# Shaping a nanobody against Cmr5

A methionine sits in a helix of Cmr5, its flexible, oily side chain flanked by a leucine and a polar asparagine. This protein, from a type III-B CRISPR module in Pseudomonadota, is our target, and the binder is a 125-residue nanobody. Every structure here is computed, and every change in binding is a prediction rather than a measurement.

Target sequence: MSNQTIAQQRAKHALQVVCGAKEYKEKSFCEYKRDEQKKLNSYIANLGPMILMNGLGQAAAFYRSNNNKEHKEVYEALADWLSQPGRPYAGSKDLMNAITSSSAAEYRLAQMEALAYLDWLKKFGKAFLIREEDSAPETAEAIEEGDK

Starting nanobody: QVQLQESGGGLVQAGGSLRLSCAASGHTFSIYPVGWFRQAPGKEREFVGAIRWDSGSTSYADSVKDRFTISRDNAKNTVYLEMNNLKPEDTAVYYCAAVVIITDEDGDEEPAVYWGQGTQVTVSS

The predicted pose of the binder on its target:
């Protein structure tokens, strides 16, 4: 049956963005070039902590204002999710306008939902996209002086 | 390159206090917000709190609100986490993180998050 939880809906949307069947856009992230995938993965991983440290509004503005296309793609994935039916900014055409015109209660809900969604996007990015040389704190156990 | 170094961790009894430091260094270093995160064994890293470098305003996770205080010393380029009334569930490796503006391969400036190596805090009963 079609009774999906919000968590399942988050995961479905994130998977479609990363390597889905074009329901999000004509090109999923895993169809990008290898170096572009590294950037996407890094920017996905950074956005959650940035929201936690600086708030949704400033984090989103950072990604939107950057002329780098990979920042824009991550911004648009988050914006698209938050505008889905039943999400805090349902029907919105522009995330920054929604953020600046919404109530404090809506903003708090959007920030919580953004963090939950980005957790799934990060997991799928790690699973399916080319990653940067990994020095993430959770896996930084050894100096990766290496071969390459 | 930005480097973050945590210090001040250790063993403390429940109800005790501890102050962690996060010192930053780097020639291209530009700190915007600085945050504290922690990771207990077998759990995912969680947010503890942050301070905005420009305004000095702070925010905290609900689990540590009113027990933990974040402050900064601009002259020393250092952020502190003062932890009071510690509980066994506060046991974790504590990491500081900073938002930094770096220049990417294409010459564009972009925000990134840099992490310290962590300092162990153990709260015993």
């Amino acid at each position: 049956m079609s009774n999906q939880t919000i968590a399942q809906q988050r995961a479905k949307h994130a998977l479609q963005v990363v390597c889905g069947a074009k329901e999000y856009k004509e090109k999923s992230f895993c169809e990008y070039k290898r170096d572009e995938q590294k950037k996407l993965n890094s920017y996905i991983a950074n956005l959650g902590p940035m929201i936690l440290m600086n708030g949704l509004g400033q984090a989103a503005a950072f990604y939107r204002s950057n002329n780098n296309k990979e920042h824009k793609e991550v911004y648009e994935a988050l914006a698209d999710w938050l505008s889905q039916p039943g999400r805090p900014y349902a029907g919105s055409k522009d995330l920054m306008n929604a953020i600046t015109s919404s109530s404090a209660a809506e903003y708090r809900l959007a920030q919580m939902e953004a963090l939950a969604y980005l957790d799934w996007l990060k997991k799928f990015g790690k699973a399916f996209l080319i990653r940067e040389e990994d020095s993430a704190p959770e896996t930084a156990e050894a100096i990766e002086e290496g071969d390459k | 390159q930005v480097q973050l170094q945590e210090s001040g961790g250790g063993l403390v009894q429940a109800g005790g206090s501890l102050r962690l430091s996060c010192a930053a260094s780097g020639h291209t270093f530009s700190i915007y917000p600085v945050g504290w995160f922690r990771q207990a064994p077998g759990k995912e890293r969680e947010f503890v709190g942050a301070i905005r470098w420009d305004s000095g305003s702070t925010s905290y996770a609900d689990s540590v609100k009113d027990r933990f205080t974040i402050s900064r010393d601009n002259a020393k380029n250092t952020v502190y986490l003062e932890m009071n009334n510690l509980k066994p569930e506060d046991t974790a490796v504590y990491y500081c993180a900073a938002v930094v503006i770096i220049t990417d391969e294409d010459g564009d400036e972009e925000p990134a998050v840099y992490w310290g190596q962590g300092t162990q805090v153990t709260v015993s009963s």

Numbering runs sequentially along each chain, without an antibody scheme. Each variant edits the incumbent, the best nanobody so far, and is compared with it. The starting design cannot be placed reliably on the target.

## 1. Y32G and A97Y

Q: What happens with Y32G in CDR1 and A97Y in CDR3?

A: The variant is a poorer predicted binder. One loop loses an aromatic ring and another gains one, but with no dependable placement, contacts cannot explain the result.

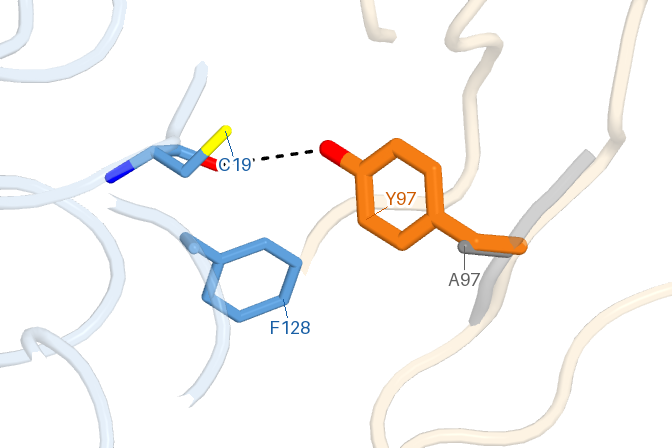
A97Y near target C19 and F128, with the old binder laid onto the new pose; in close-ups, old side chains are gray, new ones orange and target residues blue. These views use one predicted model apiece and draw its polar contacts as dashes; the text follows the consensus of the predictions, so the two can differ.

## 2. P33L

Q: How does P33L in CDR1 fare alone?

A: It makes a poorer predicted binder. Leucine frees the backbone from proline's ring and adds bulk, but the docking remains too uncertain to interpret.

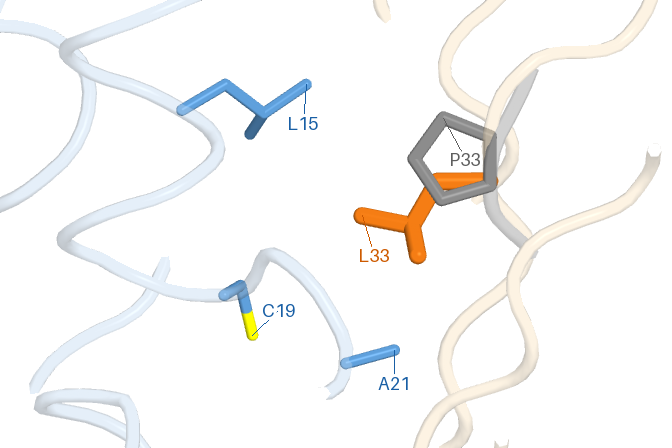
P33L with target L15, C19 and A21, the old binder overlaid on the new pose.

## 3. A50V and E110R

Q: What about A50V in CDR2 with E110R in CDR3?

A: Again we get a poorer predicted binder. The added bulk and reversed charge leave the nanobody without a credible position.

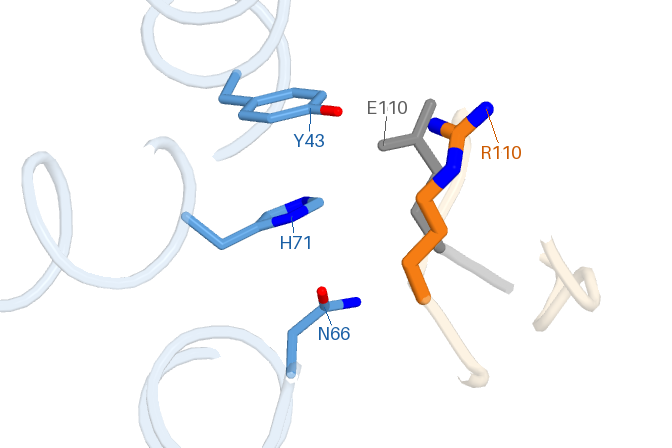
E110R with target Y43, N66 and H71.

## 4. Y32M, R52K and V99P

Q: What if all three loops change, through Y32M, R52K and V99P?

A: This is a poorer predicted binder, with no trustworthy contacts to say why. The starting design remains the incumbent.

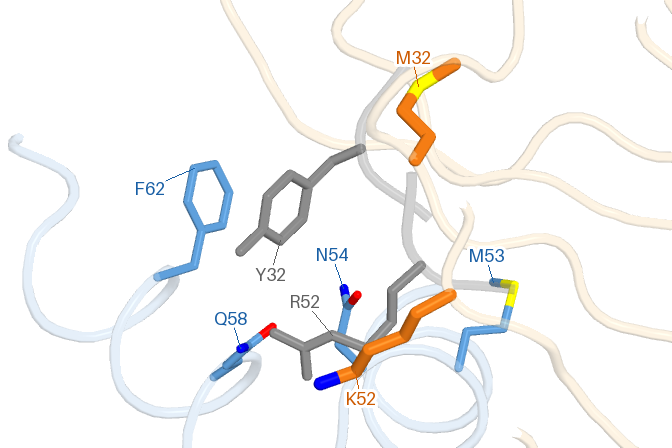
R52K and Y32M with target M53, N54, Q58 and F62.

## 5. Y32I and E110D

Q: What comes of Y32I in CDR1 and E110D in CDR3?

A: The pair gives a better predicted binder and becomes the incumbent. A definite interface appears, with I32 against the target's F62, a natural hydrophobic match. D110, still acidic but shorter, hydrogen-bonds to target N66 and touches H71. Either edit could be responsible.

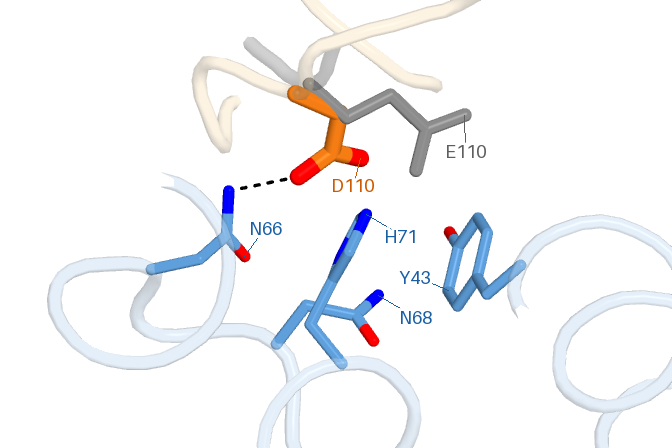
E110D with target Y43, N66, N68 and H71.

## 6. S30R, R52Q and V113I

Q: How do S30R in CDR1, R52Q in CDR2 and V113I in CDR3 fare?

A: They produce a far better predicted binder, and all carry forward. R52 only grazes target M53, N54 and Q58, whereas neutral Q52 hydrogen-bonds to the M53 backbone. The larger I113 keeps valine's contacts with target N46 and M53 and adds M50. Position 30 has no lasting contact either way.

As the nanobody resettles, its framework W115 gains a hydrogen bond to target N46. Its E109 backbone loses one to target N66, and its P111 leaves target M50. A closer fit around the methionines plausibly outweighs these losses.

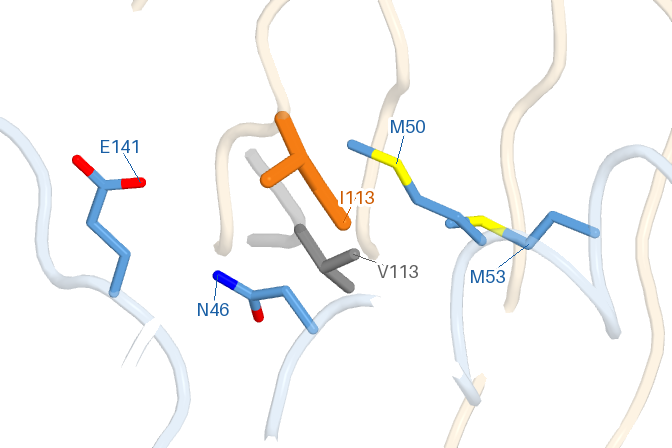
V113I with target N46, M50, M53 and E141.

## 7. Q52R, P111S and I113V

Q: What if Q52R and I113V restore the original residues, alongside P111S in CDR3?

A: The result is a far poorer predicted binder. R52 bonds to target N54 instead of the M53 backbone, and V113 trades both target methionines for P49. S111 keeps proline's contact with target F62 and adds hydrogen bonds to N46 and H71.

In the shifted complex, binder F37, I101 and D110 also find new contacts, but W115 loses its bond to target N46. Extra contacts apparently need not mean a better fit.

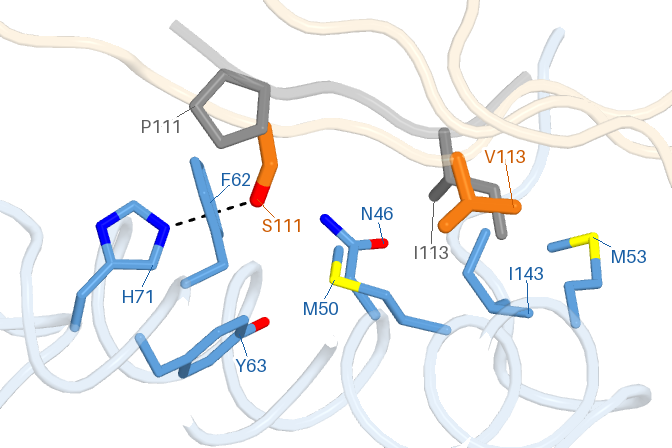
I113V and P111S with target N46, M50, M53, F62, Y63, H71 and I143, the old binder overlaid on the new pose.

## 8. G35E

Q: What does G35E, at the end of CDR1, do?

A: This single edit makes a far poorer predicted binder. G35 brushes target M53, while E35 lies against target C19 and F128 in a different docking arrangement. A charged side chain probably cannot fit where glycine approaches the methionine.

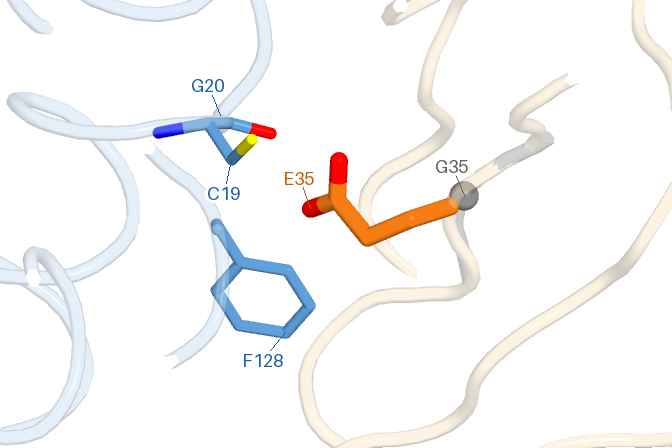
G35E with target C19, G20 and F128, the old binder overlaid on the new pose.

## 9. A50L, A97I and I113N

Q: How about A50L in CDR2, with A97I and I113N in CDR3?

A: We get a poorer predicted binder. All three original side chains touch target M53, but the variant docks differently: L50 meets target C19 and F128, I97 meets A127, and N113 bonds to the K123 backbone. Crowding from the enlarged alanines or the loss of oily isoleucine could each dislodge it.

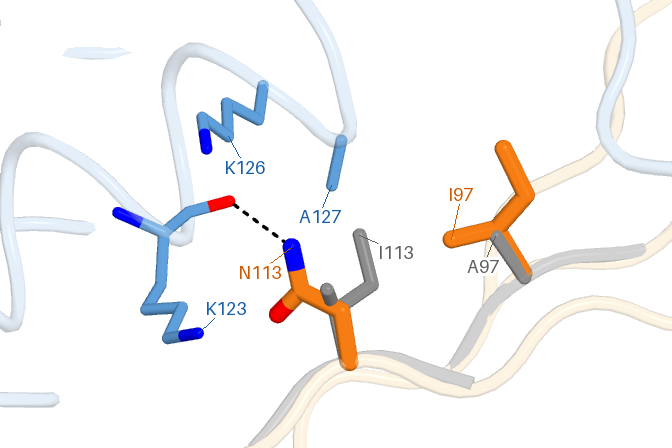
I113N and A97I with target K123, K126 and A127, the old binder overlaid on the new pose.

## 10. A50V and I113Y

Q: What follows from enlarging two side chains with A50V and I113Y?

A: A far poorer predicted binder follows. A50 and I113 both rest on target M53 in the incumbent, yet the variant has no reliable placement. Space there may be tight.

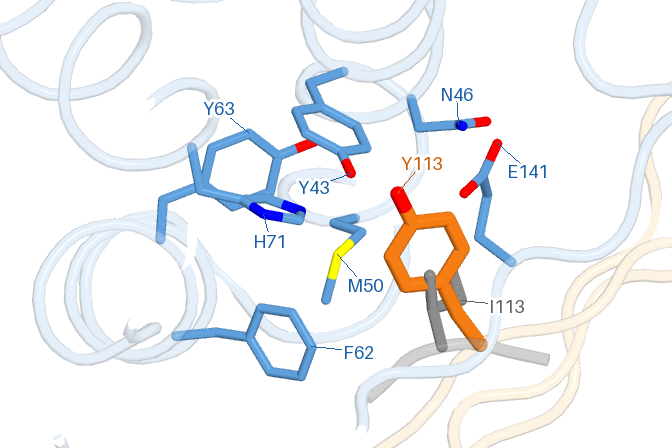
I113Y with target Y43, N46, M50, F62, Y63, H71 and E141.

## 11. I32V, Q52S and Y114H

Q: What if the three loops get smaller residues, through I32V, Q52S and Y114H?

A: The variant is a far poorer predicted binder. V32 loses isoleucine's faint touch on target N54, and S52, probably too short, loses the bond to the target's M53 backbone. Position 114 has no persistent contact before or after. The nanobody moves, and its W115 lets go of target N46.

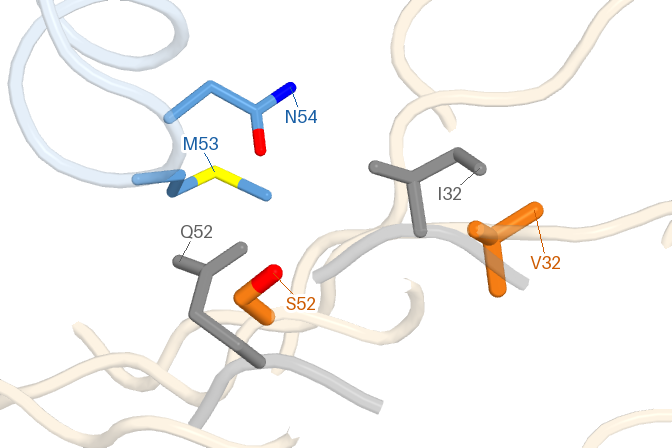
Q52S and I32V with target M53 and N54.

## 12. P33Y, A50M and Q52F

Q: How do the bulkier P33Y, A50M and Q52F fare in CDR1 and CDR2?

A: They make a poorer predicted binder. All three positions leave target M53 for another surface: Y33 meets target L15 and C19, M50 meets G20, and F52 spans L15, Q16, G20 and E23. The original site may be too cramped, and phenylalanine cannot supply glutamine's hydrogen bond.

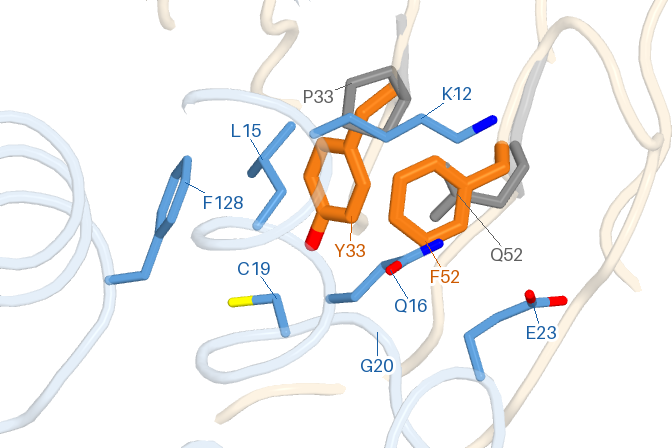
Q52F and P33Y with target K12, L15, Q16, C19, G20, E23 and F128, the old binder overlaid on the new pose.

## 13. I32L and P111T

Q: What about I32L in CDR1 with P111T in CDR3?

A: This too is a poorer predicted binder. Position 32 goes from skimming target N54 to resting on F62. T111 keeps proline's contact with target F62 and adds M50, which the binder's I113 loses. Proline's rigidity may matter, but the contacts offer no clear explanation.

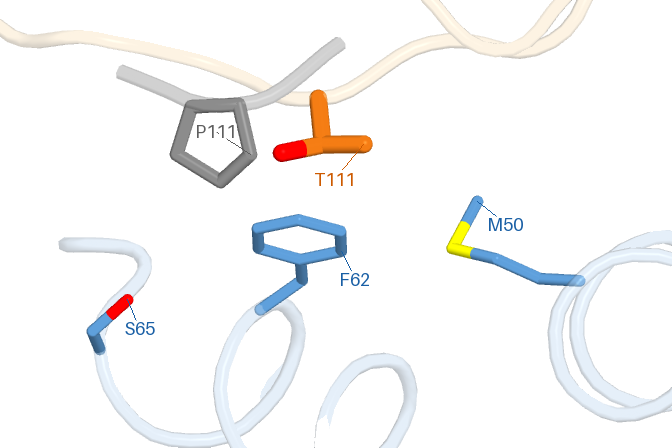
P111T with target M50, F62 and S65.

## 14. Q52R, I102K and P111S

Q: What happens when Q52R joins the CDR3 edits I102K and P111S?

A: A far poorer predicted binder results. R52 again swaps the target's M53 backbone for N54. S111 stays on target F62, and position 102 has no stable contact either way.

As the nanobody shifts, its I101 gains target F62, but its A97 leaves M53 and its W115 loses N46 and P49. Unlike in variant 7, I113 is retained, which suggests that the shared Q52R and P111S are costly.

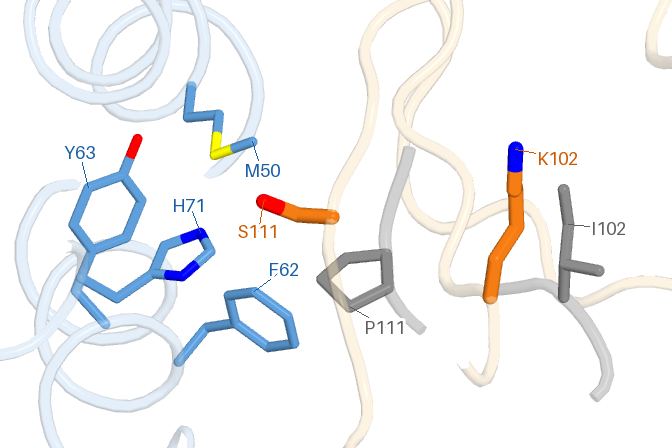
P111S and I102K with target M50, F62, Y63 and H71, the old binder overlaid on the new pose.

## 15. P33A, P111S and I113V

Q: What comes of P33A in CDR1 with P111S and I113V in CDR3?

A: It is a poorer predicted binder. P33 nestles against target M53 and N54, which A33 only skims. S111 still meets target F62, but V113 loses M53, and the shifted nanobody lacks the bond from its W115 to target N46. Smaller side chains seem to loosen the fit.

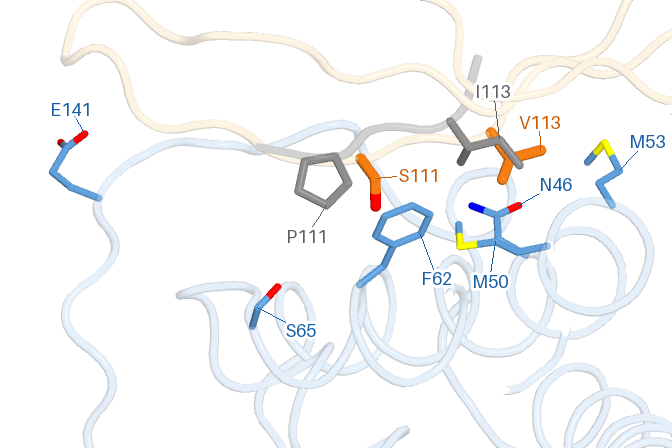
I113V and P111S with target N46, M50, M53, F62, S65 and E141.

## 16. P33S

Q: How does P33S in CDR1 fare alone?

A: It gives a better predicted binder and is kept. Serine exchanges proline's contact with target M53 and N54 for a hydrogen bond to N54. The nanobody adjusts, and its D110 bonds to the target's N67 backbone. A small hydroxyl likely suits the asparagine, offering a bond that leucine and alanine cannot, without tyrosine's bulk.

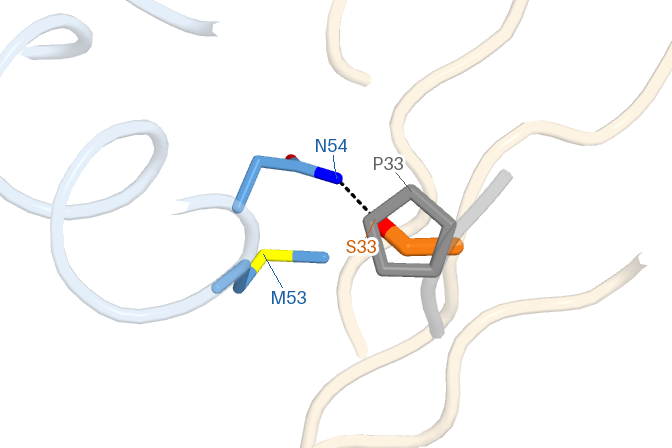
P33S with target M53 and N54.

## What Cmr5 wants

Variant 16 is the best overall, a far better predicted binder than the start, with a confidently modelled interface. It carries S30R, Y32I, P33S, R52Q, E110D and V113I.

Final nanobody: QVQLQESGGGLVQAGGSLRLSCAASGHTFRIISVGWFRQAPGKEREFVGAIQWDSGSTSYADSVKDRFTISRDNAKNTVYLEMNNLKPEDTAVYYCAAVVIITDEDGDEDPAIYWGQGTQVTVSS

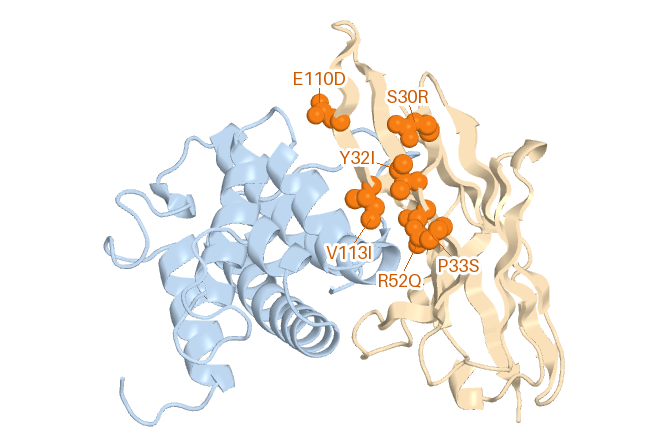
The final complex, with the target pale blue, the binder pale orange and side chains that differ from the start as orange spheres.

The predictions favor a snug hydrophobic cradle for target M53, built from the binder's F37, F47, A50, A97 and V99. Beside it, binder I113 covers target N46 and M50, while I32, V99 and P111 meet target F62.

Around this core, they favor well-placed hydrogen bonds: binder S33 to target N54, Q52 to N54 and the M53 backbone, D110 to the N67 backbone, and W115 to N46. Like charges remain between binder E44 and target D119, and between binder R45 and target K122, but no variant tests changing them.

The clearest thing to avoid is glutamate at binder position 35. More tentatively, since these edits come in groups, the predictions favor keeping 50 and 97 small, proline at 111, isoleucine at 113 and glutamine rather than arginine at 52. At 33, they favor a small polar side chain over a bulky one.